# Side-chain swaps in a minibinder against a Caballeronia choica RNA-binding protein

The target is an RNA-binding protein from Caballeronia choica, or possibly one domain of it: MADLWMGNVEPGTTDEEIKEFLIKYGFPPFDAIEHIEGDGSRPAVLLTFAGVGPEALRHLQPRVHDMFWKNHKINVQVMKDRSE

The starting design was a minibinder of 93 residues: GEEEEEEEDEGLSKEEQIKKSIKRQAIYALDPIIEEAMEKGVSKVKSEEEIIDLIAKVMMDMAGMTNLELYKEFLKENPKIKEKFIKEVKKRR

Here is the predicted structure of the unmutated complex.
């Protein structure tokens, strides 16, 4: 089990759009999604992947981190505080 | 597939940063790009130039971006990637 943070996502992007985007870059489908409002101006999401460990996400993260998606440069980080 | 030299935005213009993003899309999202192009009729296109123009539009649309000319420029500047797209289209016909 592992978590992925995705920030600077265009407001109004649906859960399905996020899932499909990551699948296109080789991620498995996430099993859970939590919306993080922060200061309210740039929504972020925390994505949980039940069938993979953090090392799998660390391998995939560079594919999408700092990419331009929906006119925003997205911030993608693998969260550290979950075990494999 | 490995990427090199384009992991950092060290003094790159916005256009150069977008082209780094396009390169990663071309490498890591190849299959979805080709699948979408096939759905949009790329198999019916005869010229390699028209194949590449449709691929550029598909990539732009998939990324939710708006500057089609940057996608076309990227493909012209990256003939190995361009040839790979053409090969994959022909293979699936």
């Amino acid at each position: 089990m592992a978590d992925l943070w995705m920030g600077n996502v265009e407001p109004g992007t649906t859960d399905e759009e996020i899932k499909e985007f990551l699948i296109k870059y080789g991620f498995p489908p996430f099993d859970a999604i939590e919306h993080i409002e922060g200061d309210g101006s740039r929504p972020a999401v925390l994505l949980t992947f039940a069938g993979v460990g953090p090392e799998a996400l660390r391998h995939l993260q560079p594919r999408v981190h700092d990419m331009f998606w929906k006119n925003h440069k997205i911030n993608v980080q693998v969260m550290k505080d979950r075990s494999e | 597939g490995e990427e090199e030299e384009e992991e950092e935005d060290e003094g790159l213009s916005k256009e150069e940063q977008i082209k780094k993003s396009i390169k990663r899309q071309a490498i890591y999202a190849l299959d979805p790009i080709i699948e979408e192009a096939m759905e949009k009729g790329v198999s019916k296109v005869k010229s390699e130039e028209e194949i590449i123009d449709l691929i550029a539009k598909v990539m732009m649309d998939m990324a939710g971006m708006t500057n089609l000319e940057l996608y076309k420029e990227f493909l012209k500047e990256n003939p190995k990637i361009k040839e790979k797209f053409i090969k994959e289209v022909k293979k699936r016909r």

The site on the target combined helical residues (Phe21, Lys24, Tyr25, Pro62 and Arg63) with a stretch of strands and loops running from His65 to Lys73. The starting binder laid its first helix across this surface, while the end of its second helix and the following loop made further contacts.

All structures and outcomes described here were computed, and none was measured in a binding experiment. Each variant was made from the best design so far, called the template, and compared with it. Every swap was in the binder.

## 1. Gln25→Ile

Gln25, in the binder's first helix, rested against target Tyr25. Replacing it with isoleucine was predicted to destabilize the complex severely. The binder adopted a different pose, in which Ile25 met target Trp5. The original arrangement may have depended on glutamine's reach or its polar amide, both of which isoleucine lacks. The starting design remained the template.

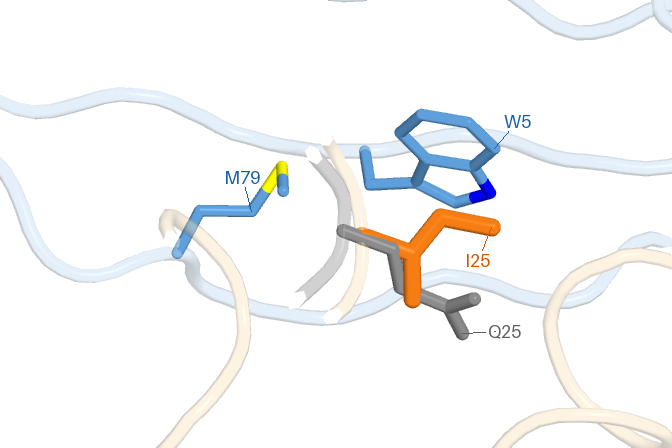
Gln25→Ile with target Trp5 and Met79, showing the old side chain in gray, the new one in orange and target residues in blue. Dashes in these pictures mark polar contacts in a single prediction; the discussion ignores those that don't recur across predictions.

## 2. Ile18→Arg

Ile18, also in the first helix, lay against target Phe68 and was swapped for arginine. The modelled interface deteriorated sharply, and the binder could no longer be placed reliably. A long, charged side chain was probably a poor substitute for a compact hydrophobic one beside this aromatic ring.

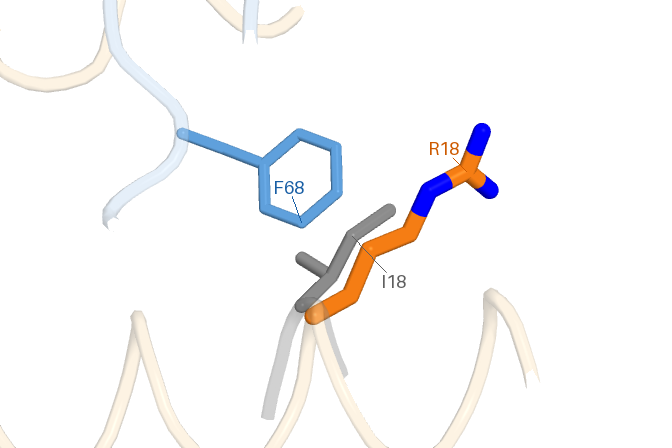
Ile18→Arg beside target Phe68.

## 3. Ile18→Ala

The same isoleucine, the neighbour of target Phe68, was next shortened to alanine. This was expected to hurt badly, and no dependable binding pose emerged. Alanine suits a helix and adds no charge, so the two swaps together suggest that isoleucine's nonpolar bulk was what mattered.

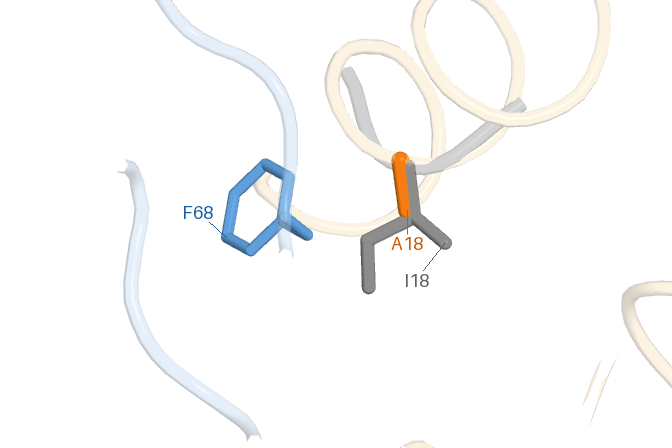
Ile18→Ala beside target Phe68.

## 4. Ala63→Thr

Ala63, at the end of the binder's second helix, formed a backbone-to-backbone hydrogen bond with target Lys70. Threonine here was predicted to destabilize the complex greatly, leaving the binder's position uncertain. Although threonine has the same backbone groups, such a bond needs the chains to approach closely. Its branched side chain may have crowded that approach or distorted the helix end.

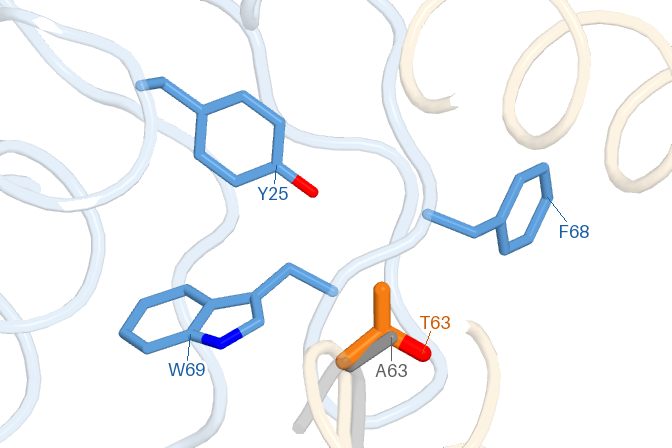
Ala63→Thr with target Tyr25, Phe68 and Trp69.

## 5. Met65→Ser

Met65, in the loop after the binder's second helix, touched target Phe68 and Asn71. With serine in its place, the modelled interface deteriorated markedly, and the prediction settled on no clear arrangement. A short, polar side chain probably could not cover Phe68 as the long, flexible methionine had.

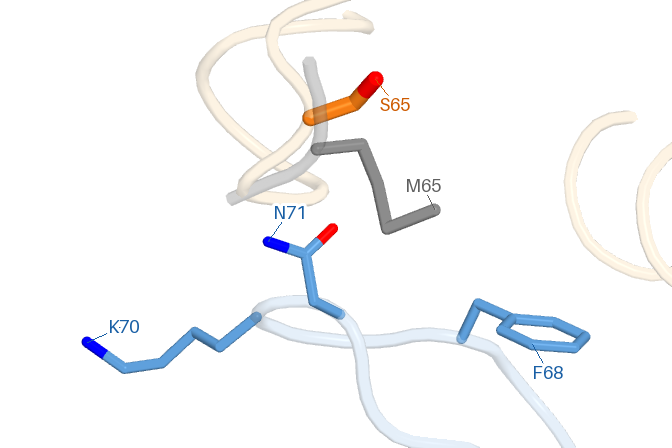
Met65→Ser with target Phe68, Lys70 and Asn71.

## 6. Gln25→Val

Binder Gln25, which leaned on target Tyr25, was this time changed to valine. The swap was expected to hurt greatly, and it yielded no trustworthy pose. Valine and isoleucine are both nonpolar and branch close to the backbone, a shape that helices tend to disfavor. Either property could underlie their shared result.

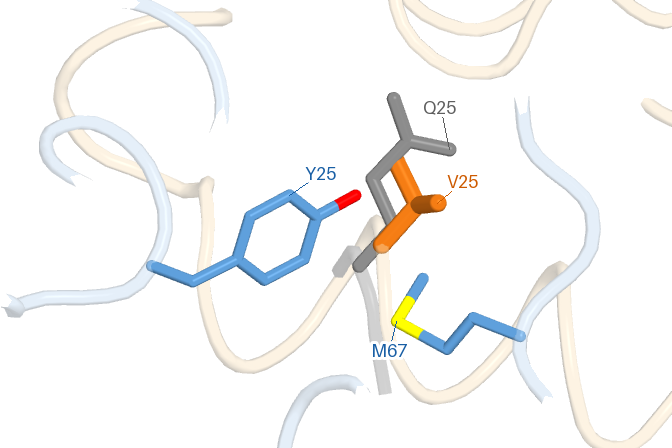
Gln25→Val with target Tyr25 and Met67.

## 7. Gln17→Phe

Gln17, in the first helix, both touched target Phe68 and hydrogen-bonded to target Lys73. Phenylalanine at this position was predicted to destabilize the complex strongly, and the docking became uncertain. An aromatic ring could in principle pair with Phe68, but it cannot replace the amide's hydrogen bond. That loss, or the added bulk, was the likely cost.

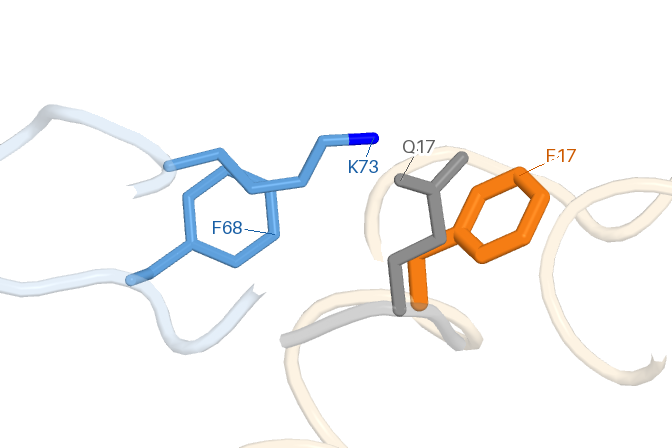
Gln17→Phe with target Phe68 and Lys73.

## 8. Met65→Ala

Alanine replaced binder Met65, the loop residue lying against target Phe68 and Asn71. The modelled interface deteriorated steeply, with no well-defined placement for the binder. Since polar serine and nonpolar alanine fared alike, the missing length of methionine seems a better explanation than polarity. The template was still the starting design.

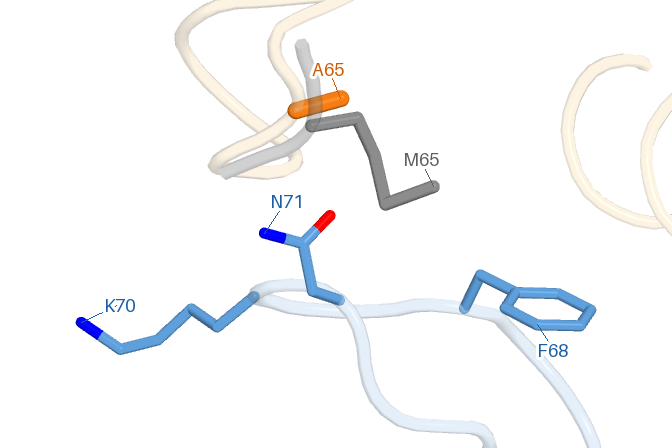
Met65→Ala with target Phe68, Lys70 and Asn71.

## 9. Met62→Glu

Met62, in the binder's second helix, sat against target Lys24 and was swapped for glutamate. This was predicted to stabilize the complex, and the variant became the template.

Glu62 formed a salt bridge with target Lys24, lay against target Tyr25 and hydrogen-bonded to it, and made a backbone-to-backbone bond with target Lys70. Nearby, binder Ala63 gained contact with target Phe68 and a backbone bond with target Asn71. Binder Gln25 now reached target Met67, while binder Ser21 lost its packing against Phe68.

Methionine had offered the lysine only a nonpolar surface, whereas glutamate supplied a complementary charge and an acceptor for the tyrosine hydroxyl. These interactions plausibly seated the end of the helix more snugly.

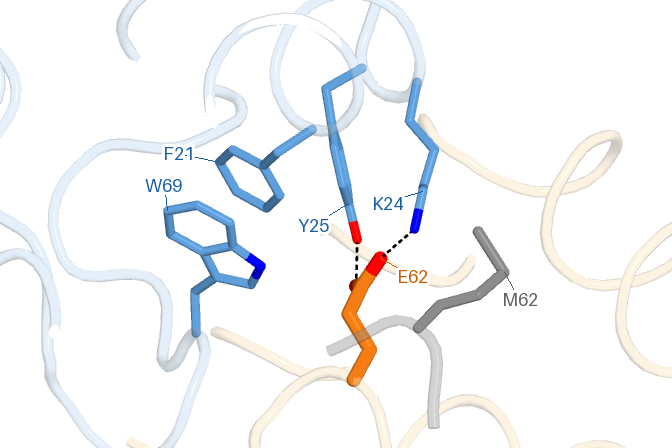
Met62→Glu with target Phe21, Lys24, Tyr25 and Trp69.

## 10. Tyr28→Ser

Tyr28, in the first helix, lay against target Arg63. Cutting it back to serine was expected to hurt severely, and the swap was dropped. Ser28 still touched Arg63, and both it and binder Gln25 met target Tyr25. However, binder Glu62 lost its hydrogen bond and packing with Tyr25, and binder Ala29 lost contact with target Lys24. The large ring may have helped hold the binder where those neighbouring interactions could form.

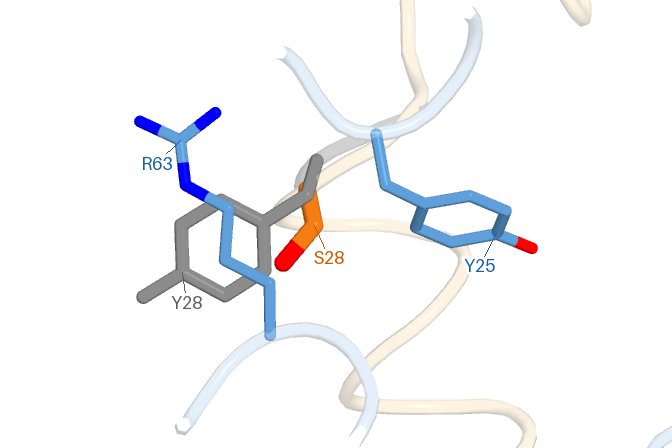
Tyr28→Ser with target Tyr25 and Arg63.

## 11. Pro32→Ala

Pro32, farther along the first helix, touched target Lys24. Swapping it for alanine left the modelled interface essentially unchanged. Ala32 made the same contact, which suggests that either small nonpolar residue could provide it. Alanine's usual advantage in a helix brought no evident gain, and the template kept proline.

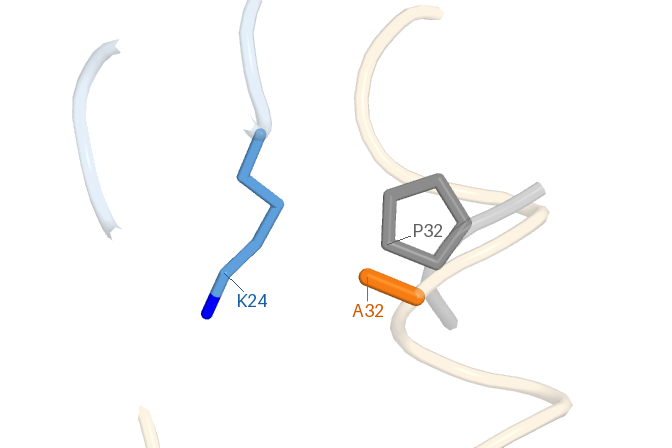
Pro32→Ala beside target Lys24.

## 12. Arg93→Gln

Arg93, the binder's C-terminal residue, had no lasting contact with the target. Changing it to glutamine was expected to help, and the swap joined Glu62 in the template. Gln93 made no consistent contact either, so the interface contacts did not explain the gain. Removing a positive charge might have had an indirect effect.

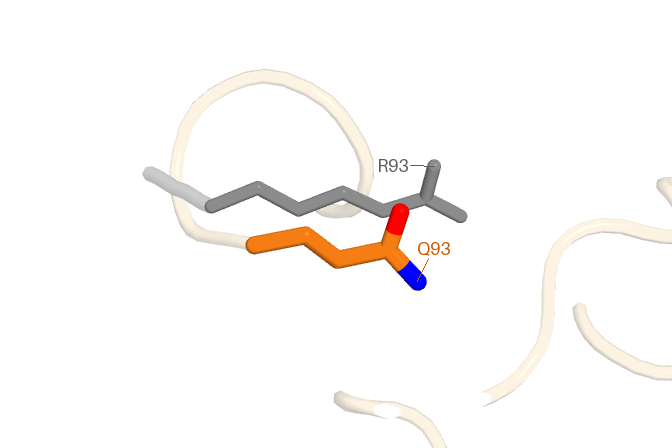
Arg93→Gln, with no target residue near enough to be drawn.

## 13. Lys84→Arg

Lys84, in the binder's fourth helix, had no regular partner on the target and was replaced by arginine. This was predicted to destabilize the complex greatly, so lysine stayed. Arg84 found no partner either, but target Tyr25 lost contact with binder Tyr28 and gained contact with binder Gln25. How a distant swap that preserved charge caused this shift, or so large a penalty, was unclear.

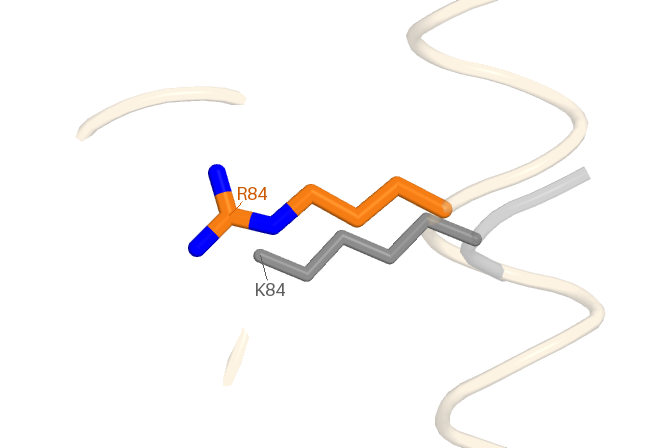
Lys84→Arg, with no target residue within drawing range.

## 14. Tyr28→Arg

In the template, binder Tyr28 touched both Tyr25 and Arg63 of the target. When arginine took its place, the modelled interface deteriorated badly and no reliable pose remained. Repulsion from Arg63 may have contributed. Uncharged serine had also fared poorly, however, so loss of the aromatic ring is the simpler common explanation. Tyrosine was retained.

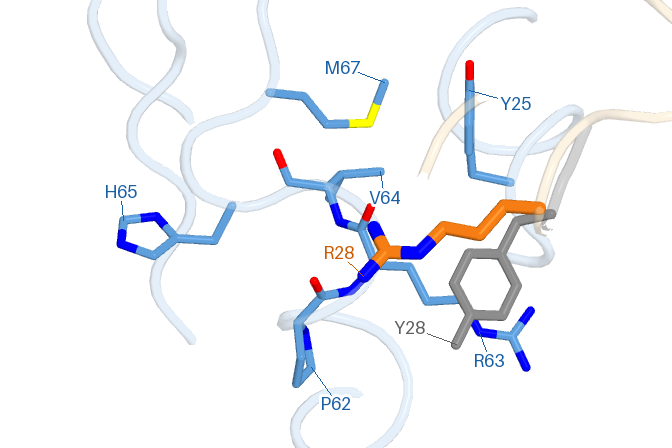
Tyr28→Arg with target Tyr25, Pro62, Arg63, Val64, His65 and Met67.

## 15. Arg24→Lys

Binder Arg24, in the first helix, hydrogen-bonded to the backbone of target Pro62 and His65 and rested against target Arg63 and Met67. Lysine here was predicted to stabilize the complex and was carried into the template.

The binder's new Lys24 kept the bonds to both backbone sites and the contact with Met67, but no longer lay against Arg63. Its compact amino group may have fitted the backbone carbonyls better than arginine's broad guanidinium group, or eased repulsion from the target's arginine.

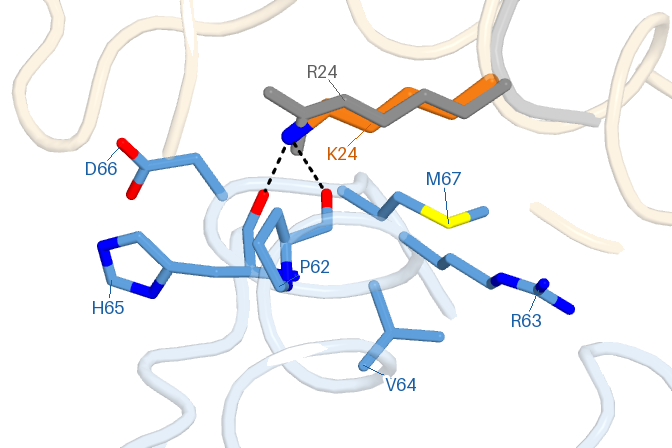
Arg24→Lys with the target segment from Pro62 to Met67.

## 16. Lys24→Tyr

Binder Lys24, bonded to the backbone of target Pro62 and His65 and touching target Met67, was swapped for tyrosine. This was expected to hurt greatly, and the binder could not be positioned with any certainty. A rigid, neutral ring probably could not serve the carbonyls as the flexible, positively charged lysine and arginine had. Lysine was kept.

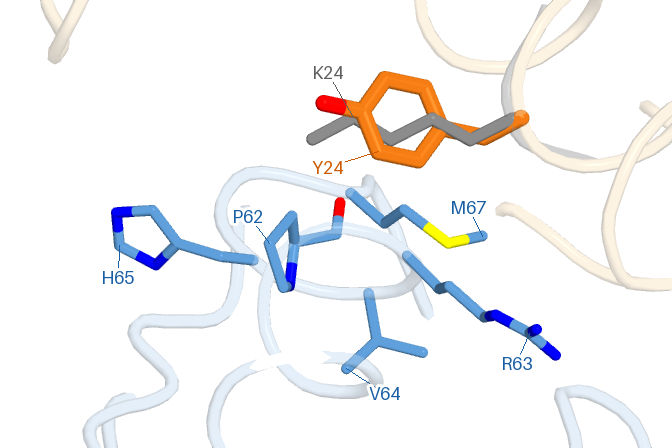
Binder Lys24→Tyr with target Pro62, Arg63, Val64, His65 and Met67.

## The final design

The best design carried Arg24→Lys/Met62→Glu/Arg93→Gln: GEEEEEEEDEGLSKEEQIKKSIKKQAIYALDPIIEEAMEKGVSKVKSEEEIIDLIAKVMMDEAGMTNLELYKEFLKENPKIKEKFIKEVKKRQ

Together, these swaps were predicted to stabilize the complex greatly relative to the start, and the interface was modelled with confidence.

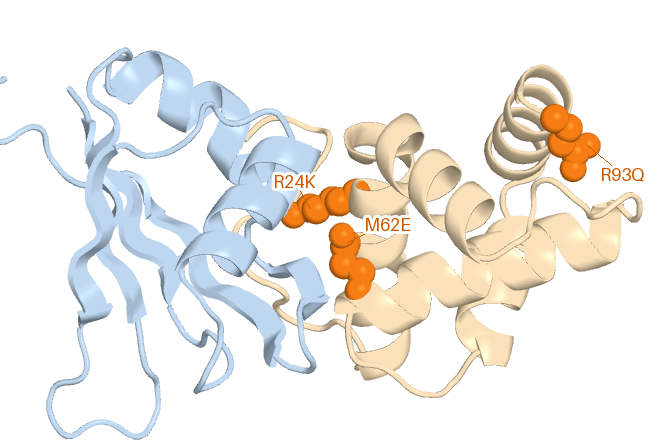
The whole final complex, with the target in pale blue, the binder in pale orange and the side chains that differ from the start as orange spheres.

## What this target wants from a binder

The predictions favor a binder that surrounds target Phe68, using hydrophobic bulk from Ile18 and Met65 and a close approach by the small Ala63. Binder Gln17 adds to that cover while hydrogen-bonding to target Lys73. Binder Asp9 also pairs with Lys73, and binder Ser21 bonds to the backbone of Phe68, though neither position was varied.

They also favor well-matched polar partners: glutamate at binder position 62 for target Lys24 and Tyr25, and a flexible positive side chain, preferably lysine, at binder position 24 for the backbone of target Pro62 and His65. Along the same first helix, they favor keeping Gln25 against target Met67 and the ring of Tyr28 against target Tyr25 and Arg63. Binder position 32 accepts proline or alanine.

The swaps predicted to be worth avoiding in the binder are small residues at 18, 28 or 65, arginine at 18 or 28, side chains branched near the backbone at 25 or 63, and aromatic rings at 17 or 24. Away from the interface, the predictions prefer Gln93 and Lys84 to arginine at either position, for reasons the contacts do not reveal.